The target is neurotrophin-4 from Clupeocephala, a member of a family of growth factors that support nerve cells; the sequence used here may be just one domain of the protein. Its binding site lies mostly on beta strands rich in aromatic side chains, with a lysine-bearing loop at one edge.

The target sequence is: RHTLSRHKRQLEHVGPERSVCESISRWVMDRRTAIDSHWHNVTVLNKFPTKKGMLAQYFYETKCRGPDHRGARVEHGVAGAGCLGVDKKHWVSECQTKQSFVRAFTSDNVRGTGWRWIRIDSSCVCVLYSRNHKRRGTR

The starting design, a 73-residue minibinder, is: MKKYKMTAKETADAIVTKVMQFAKYVAIDGPKMSKKELKKYKKEFKKFLKILLEDFVDYAEEELEEKKGGKKK

Predicted starting complex, target first:
């Protein structure tokens, strides 16, 4: 599986790369609403005009994978769960979806139709919180 | 919506958004796609961009001429 190139020998004491949070990405074609940069809830239009007709509007979004509710086992590395590979003695961890802004053709019943910055899911990140140090007893 | 007139800036925004999202898509899903799937998306992406780039140039030219012609120069 691993080649024996000179560069890869410098990594021979480590295992393969692994993500601490599992993400999923997909083309989202059915987004109906979003929060814009002014905190307004706006309607996301599924098409926008061009001189040659309407083009479909959709977004490539990334979020933390949701937990599998079938299992009896606690699942790690998914949305809202602890991150993989984190030292639990020192850290509480959580996989969280983060958002970013994109331009989108939208409508608002009060402010009309137009292009607005809207929030879409853009990444899954591990957030760490230090554990309470009261029980450590060390200096 | 049929009466909404795009500007050059809005068209450029749409182009940039699509390019950035397609780049992310290729980085994440490209290694997993069959050649047939990737070819289909490349064709659709090129068609999308061709329409928008032509529109962008047209709107930019119209807006520039409005500034020159409308100001009696």

The binder's opening loop and the beginning of its first helix lie against the target's Pro49, Arg103 and Trp115. Farther along, that helix meets the target's Trp27, Tyr58 and Tyr60, while the second helix covers the target's Phe48, Leu55 and the loop holding Lys51 and Lys52. All structures here, and every gain, loss or tie in affinity, are computed estimates rather than measurements. Each step makes substitutions in the baseline, the best binder so far, which is initially the starting design.

The first step puts aspartate in place of Glu10, leucine in place of Ile28 and isoleucine in place of Leu52, and is predicted to reduce affinity. The binder's residue 10 still rests on the target's Trp115, and residue 52 on the target's Phe48 and Leu55, but Leu28 only grazes the target's Ser25, where isoleucine packed. Even conservative exchanges can apparently disturb the fit, although no single one can be blamed.

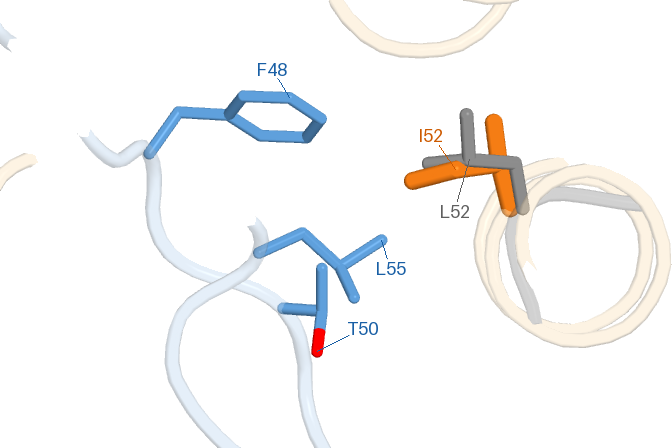
Isoleucine in place of Leu52 near the target's Phe48, Thr50 and Leu55, with the old side chain gray, the new one orange and target residues blue. The close-ups each come from a single predicted structure, whose polar contacts are dashed; the text counts only contacts that most of the models share.

Isoleucine in place of Tyr4, valine in place of Tyr25 and aspartate in place of Tyr59 leave the modelled hold on the target much looser. The variant cannot be placed with confidence, so only the old contacts offer clues. In the baseline, Tyr4 lies on the target's Pro49, Phe105 and Trp115, Tyr25 on the target's Trp27 and Tyr60, and Tyr59 on the target's Lys51. Smaller side chains probably cannot cover these surfaces as the rings do.

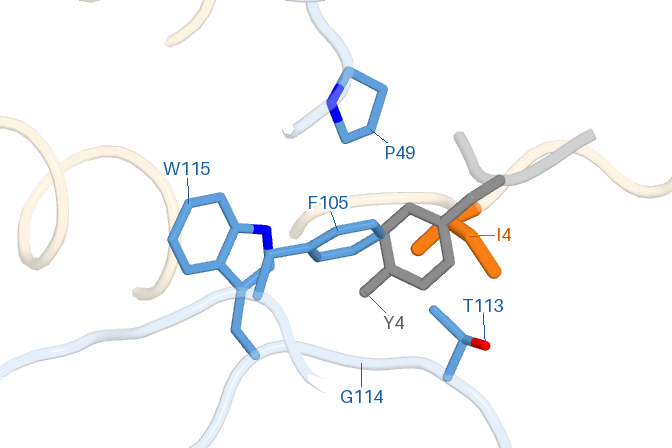
Isoleucine in place of Tyr4, with the target's Pro49, Phe105 and Trp115.

When valine in place of Tyr4 is introduced alone, predicted binding is greatly weakened. The tyrosine in the binder's opening loop spans the target's Pro49, Phe105, Thr113, Gly114 and Trp115, whereas valine just brushes Pro49. This isolates position 4 and suggests that hydrophobicity is not enough there: the patch seems to need a broad, flat ring.

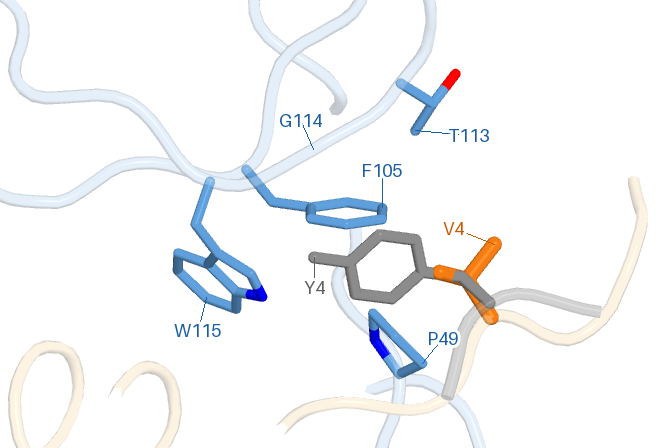
Valine in place of Tyr4, with the target's Pro49, Phe105 and Trp115.

Leucine in place of Lys18 comes out about equivalent to the baseline in computed affinity. The lysine, midway along the first helix, packs against the target's Tyr58 and hydrogen-bonds to it, while leucine finds no lasting partner. That contact evidently adds little, perhaps because water satisfies a lysine about as well. The tie leaves the baseline unchanged.

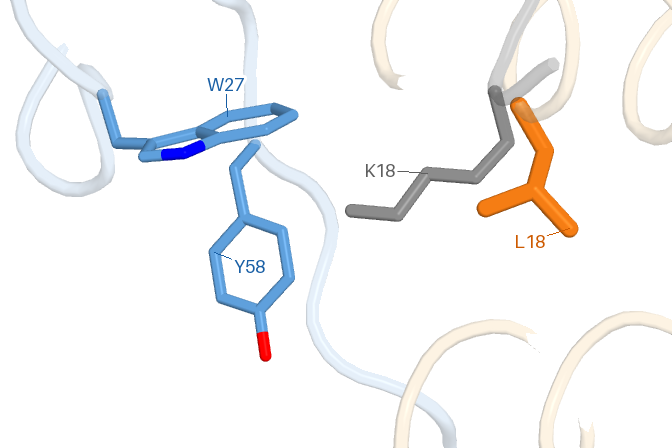
Leucine in place of Lys18, with the target's Trp27 and Tyr58.

With tryptophan in place of Asp13, predicted affinity falls steeply, and no reliable bound arrangement emerges. The aspartate, on the first helix, packs against the target's Arg103 and forms a salt bridge with it. Tryptophan removes the negative charge and adds considerable bulk, and either could account for the loss.

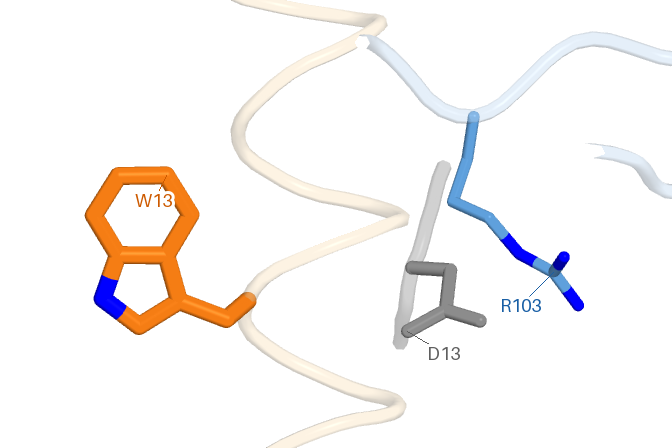
Tryptophan in place of Asp13 beside the target's Arg103, with the variant laid onto the earlier design's pose.

Aspartate in place of Glu54 is predicted to preserve affinity without improving on the baseline. Glutamate reaches from the second helix to form a salt bridge with the target's Lys52, and the shorter aspartate hardly reaches that lysine. Unlike position 13, this one seems to tolerate losing its ion pair, though the negative charge remains nearby.

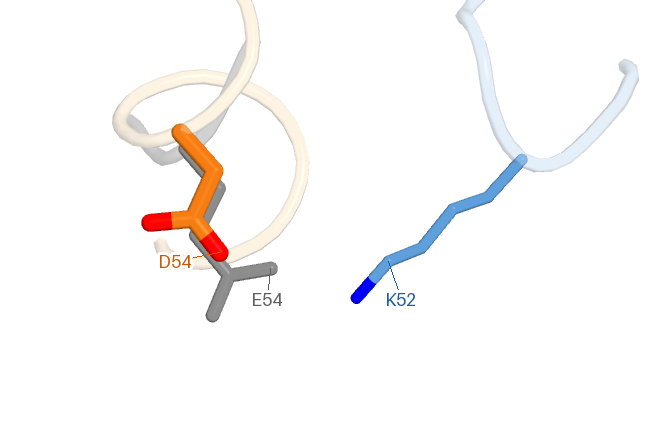
Aspartate in place of Glu54, with the target's Lys52.

A step combining glutamine in place of Tyr25, methionine in place of Ile28 and serine in place of Glu54 sharply reduces predicted affinity. None of the new side chains keeps a stable contact, so the packing on the target's Trp27, Tyr60 and Ser25 disappears along with the bridge to its Lys52. Since that bridge looked dispensable, the first-helix substitutions are the likelier cause, but they are not tested separately.

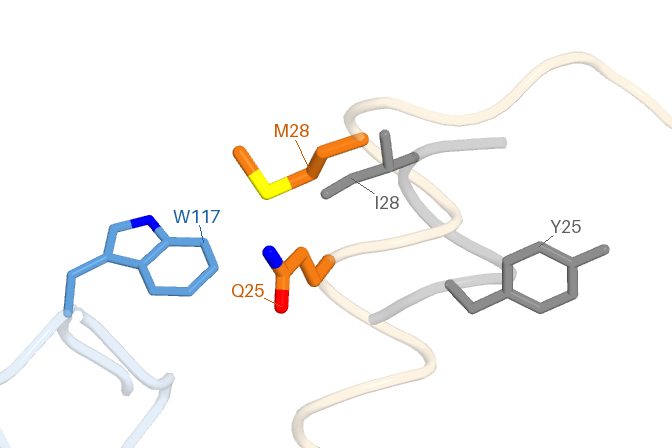
Glutamine in place of Tyr25 and methionine in place of Ile28, with the target's Trp117 and the old binder laid onto the new pose.

Leucine in place of Asp29 leaves the binder's computed grip far looser. The aspartate, late in the first helix, hydrogen-bonds to the target's Tyr60; leucine can only pack against it. The binder's Ala14 and Lys18 also lose their packing on the target. A short polar group may suit this spot better than a greasy one, and the substitution may also shift how the helix sits.

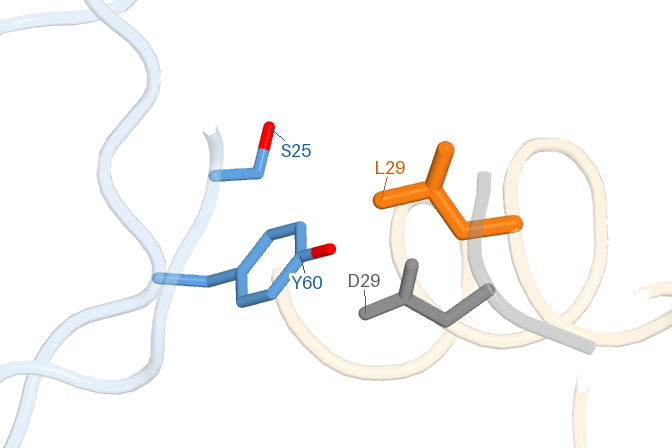
Leucine in place of Asp29, with the target's Ser25 and Tyr60.

When serine in place of Met6 is introduced, predicted binding improves. Methionine in the opening loop packs on the target's Pro49 and Trp115, whereas serine hydrogen-bonds to Trp115. The binder's Asp13 now also packs on the target's Trp117, and its Thr17 packs on the target's Val102 and bonds to the backbone of Arg103. The smaller side chain plausibly lets the first helix settle against these strands. This variant becomes the baseline.

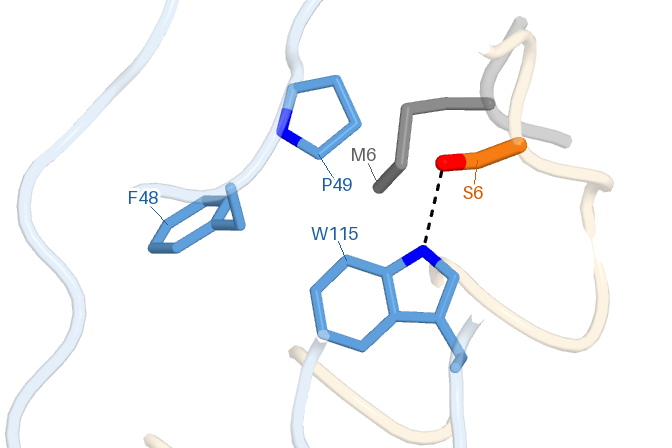
Serine in place of Met6, with the target's Phe48, Pro49 and Trp115.

Leucine in place of Ala14 scarcely differs from the new baseline in modelled affinity. Alanine touches the target's Trp115, and leucine extends to the target's Phe48 as well. The binder's Lys18 and Gln21 gain hydrogen bonds to the target's backbone, but its Lys24 and Asp29 lose bonds to the target's Ser122 and Tyr60. The gains and losses may cancel, and the substitution is not kept at this step.

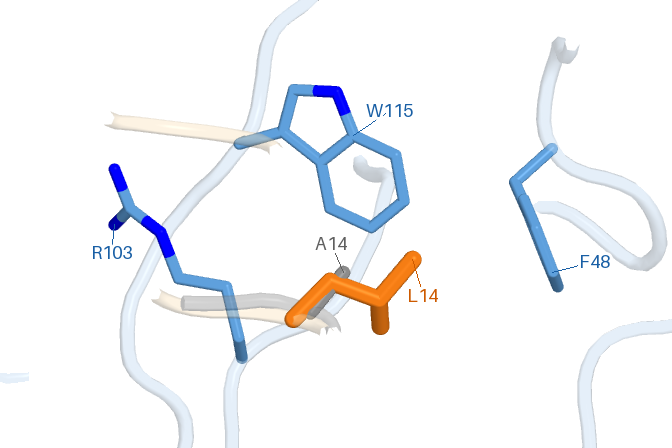
Leucine in place of Ala14, with the target's Phe48, Arg103 and Trp115.

For the variant with proline in place of Glu10, serine in place of Asp13 and isoleucine in place of Thr17, expected affinity drops far below the baseline. Its position on the target is uncertain. The original residues pack on the target's Trp115, Trp117 and Val102 and engage its Arg103. Serine cannot keep the salt bridge, isoleucine has no hydroxyl and proline can distort a helix, so several explanations are open.

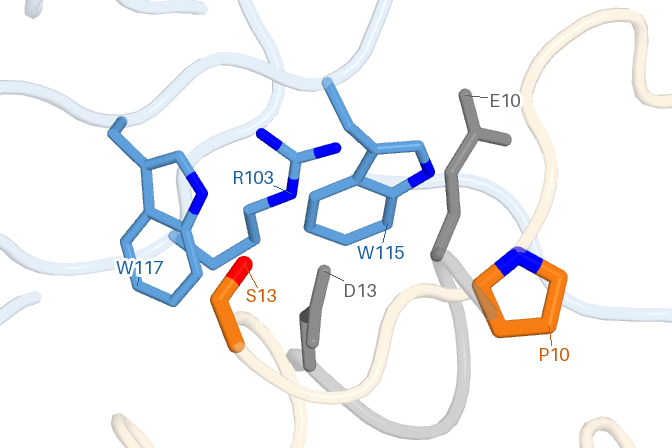
Proline in place of Glu10 and serine in place of Asp13, laid onto the earlier design's pose, with the target's Arg103, Trp115 and Trp117.

Aspartate in place of Glu10, asparagine in place of Tyr25 and glutamate in place of Asp29 are together predicted to lower affinity. Asp10 gains a salt bridge to the target's Arg103. However, Asn25 keeps only the target's Tyr60 and loses its Trp27, and Glu29 no longer hydrogen-bonds to that tyrosine. The new ion pair apparently cannot make up for the poorer fit farther along the helix.

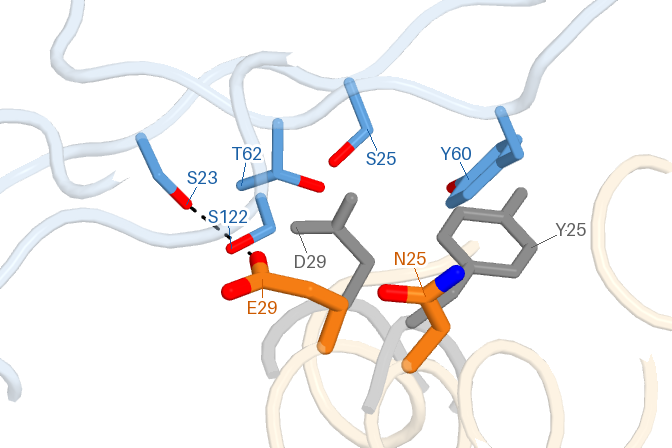
Glutamate in place of Asp29 and asparagine in place of Tyr25, with the target's Ser23, Ser25, Tyr60 and Thr62 and the old binder laid onto the new pose.

Arginine in place of Lys24, arginine in place of the binder's Phe48 and lysine in place of Tyr59 greatly reduce computed affinity and yield no dependable model of the complex. Lys24 had been packing on the target's Tyr60 and bonding to its Thr62 and Ser122. The binder's Phe48 had rested on the target's own Phe48 and Leu55, a hydrophobic patch ill suited to a charge, and Lys59 could repel the target's Lys51. Any of these might contribute.

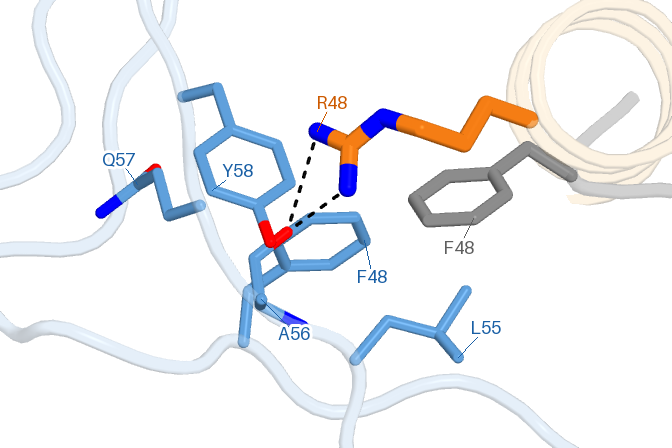
Arginine in place of the binder's Phe48, with the target's Phe48, Leu55 and Tyr58.

Leucine in place of Met1 leaves the predicted hold about as it was, and the baseline stands. At the tip of the chain, methionine only skims the target's Met54, and leucine skims the target's Pro49 and Met54. So peripheral a residue probably has little influence.

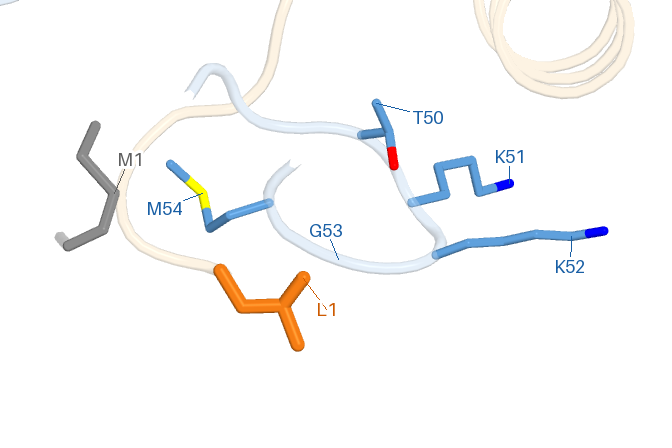
Leucine in place of Met1, with the target's Thr50 to Met54 and the old binder laid onto the new pose.

When proline in place of Ala14, isoleucine in place of Tyr59 and aspartate in place of Glu62 are introduced, modelled binding is severely weakened, with no trustworthy placement. Proline may kink the first helix where alanine meets the target's Trp115. Isoleucine removes the ring lying on the target's Lys51, which Glu62 only grazes in this baseline. The effects cannot be separated.

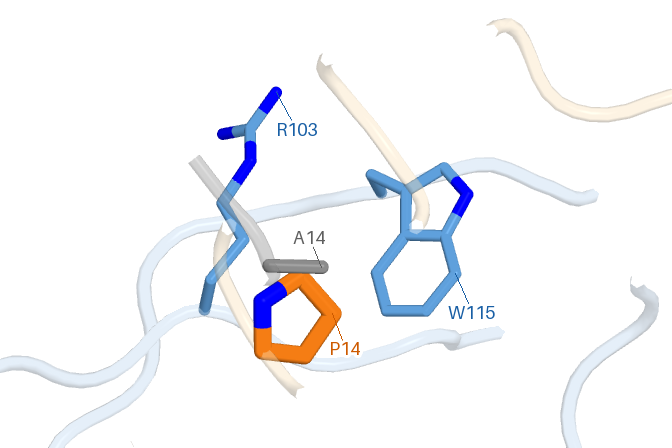
Proline in place of Ala14, with the target's Arg103 and Trp115.

Alanine in place of Lys2, leucine in place of Ala14 and serine in place of Thr17 outperform the baseline in predicted affinity. Position 2 has no steady contact before or after. Leu14 packs on the target's Phe48, Arg103 and Trp115. Ser17 keeps the hydrogen bond to the backbone of that arginine and packs against it, while the binder's Gln21 takes over the contact with the target's Val102. Leucine alone was neutral, so at least one companion substitution seems necessary; the smaller serine may let the leucine seat better. All three enter the baseline.

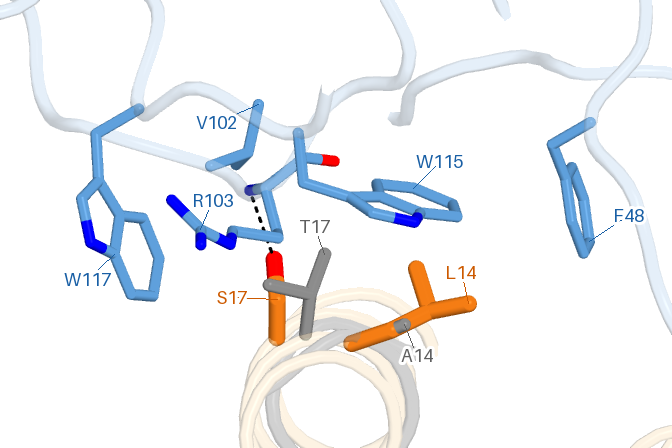
Serine in place of Thr17 and leucine in place of Ala14, with the target's Phe48, Val102, Arg103, Trp115 and Trp117.

With asparagine in place of Glu10, computed affinity falls sharply. Asparagine still packs on the target's Trp115 and even hydrogen-bonds to its Arg103, but the binder's Asp13 loses its salt bridge to that arginine. A neutral hydrogen bond seems a poor exchange for an ion pair and a nearby negative charge.

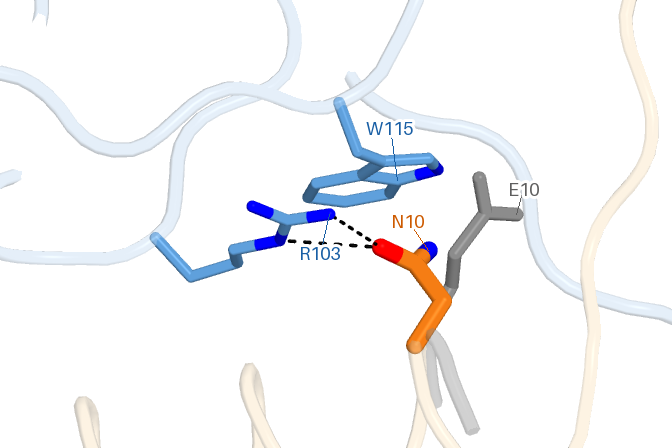
Asparagine in place of Glu10, with the target's Arg103 and Trp115.

Leucine in place of Asp13, histidine in place of Gln21 and glutamate in place of Asp55 are predicted to cost a great deal of affinity, and the bound geometry is unresolved. Leucine again deprives the target's Arg103 of its acidic partner. The other substitutions may disturb the hydrogen bonds from Gln21 and Asp55 to the backbone of the target's Tyr60 and Lys51, respectively.

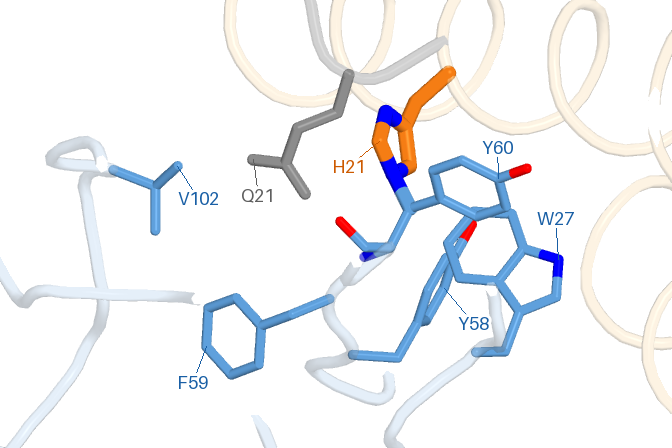
Histidine in place of Gln21, with the target's Trp27, Tyr58, Phe59, Tyr60 and Val102.

The best design overall carries alanine in place of Lys2, serine in place of Met6, leucine in place of Ala14 and serine in place of Thr17. It has a confidently modelled interface and is predicted to bind better than the start.

Its sequence is: MAKYKSTAKETADLIVSKVMQFAKYVAIDGPKMSKKELKKYKKEFKKFLKILLEDFVDYAEEELEEKKGGKKK

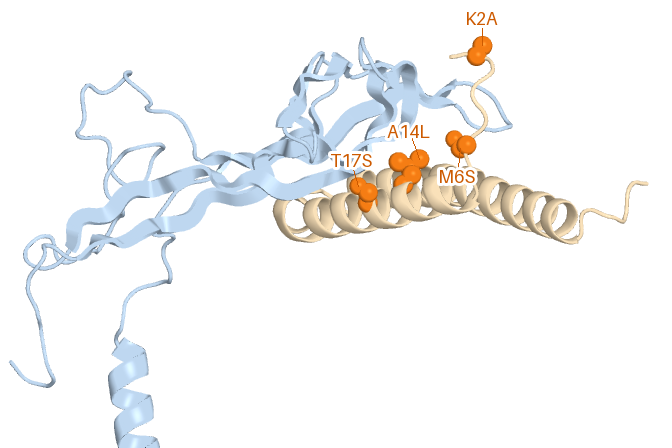
The final complex, with the target pale blue, the binder pale orange and side chains that differ from the start as orange spheres.

For this target, the predictions favor a broad aromatic ring at binder position 4 and a small hydrogen-bonding residue at 6, both against the target's Trp115. They favor glutamate at 10 and aspartate at 13 near the target's Arg103, and leucine at 14 in the company of serine at 17 and alanine at 2. Around the target's Tyr60, they support keeping aspartate at 29 and, on evidence from combined substitutions only, tyrosine at 25. Similarly indirect evidence supports phenylalanine at 48 on the hydrophobic patch and tyrosine at 59 against the target's Lys51. Positions 1, 18 and 54 tolerate the single substitutions tried. The predictions argue against shrinking the interface aromatics, neutralizing the acids near the target's Arg103 or making position 29 hydrophobic, and, less directly, against proline in the first helix or positive charge on the second helix's binding face.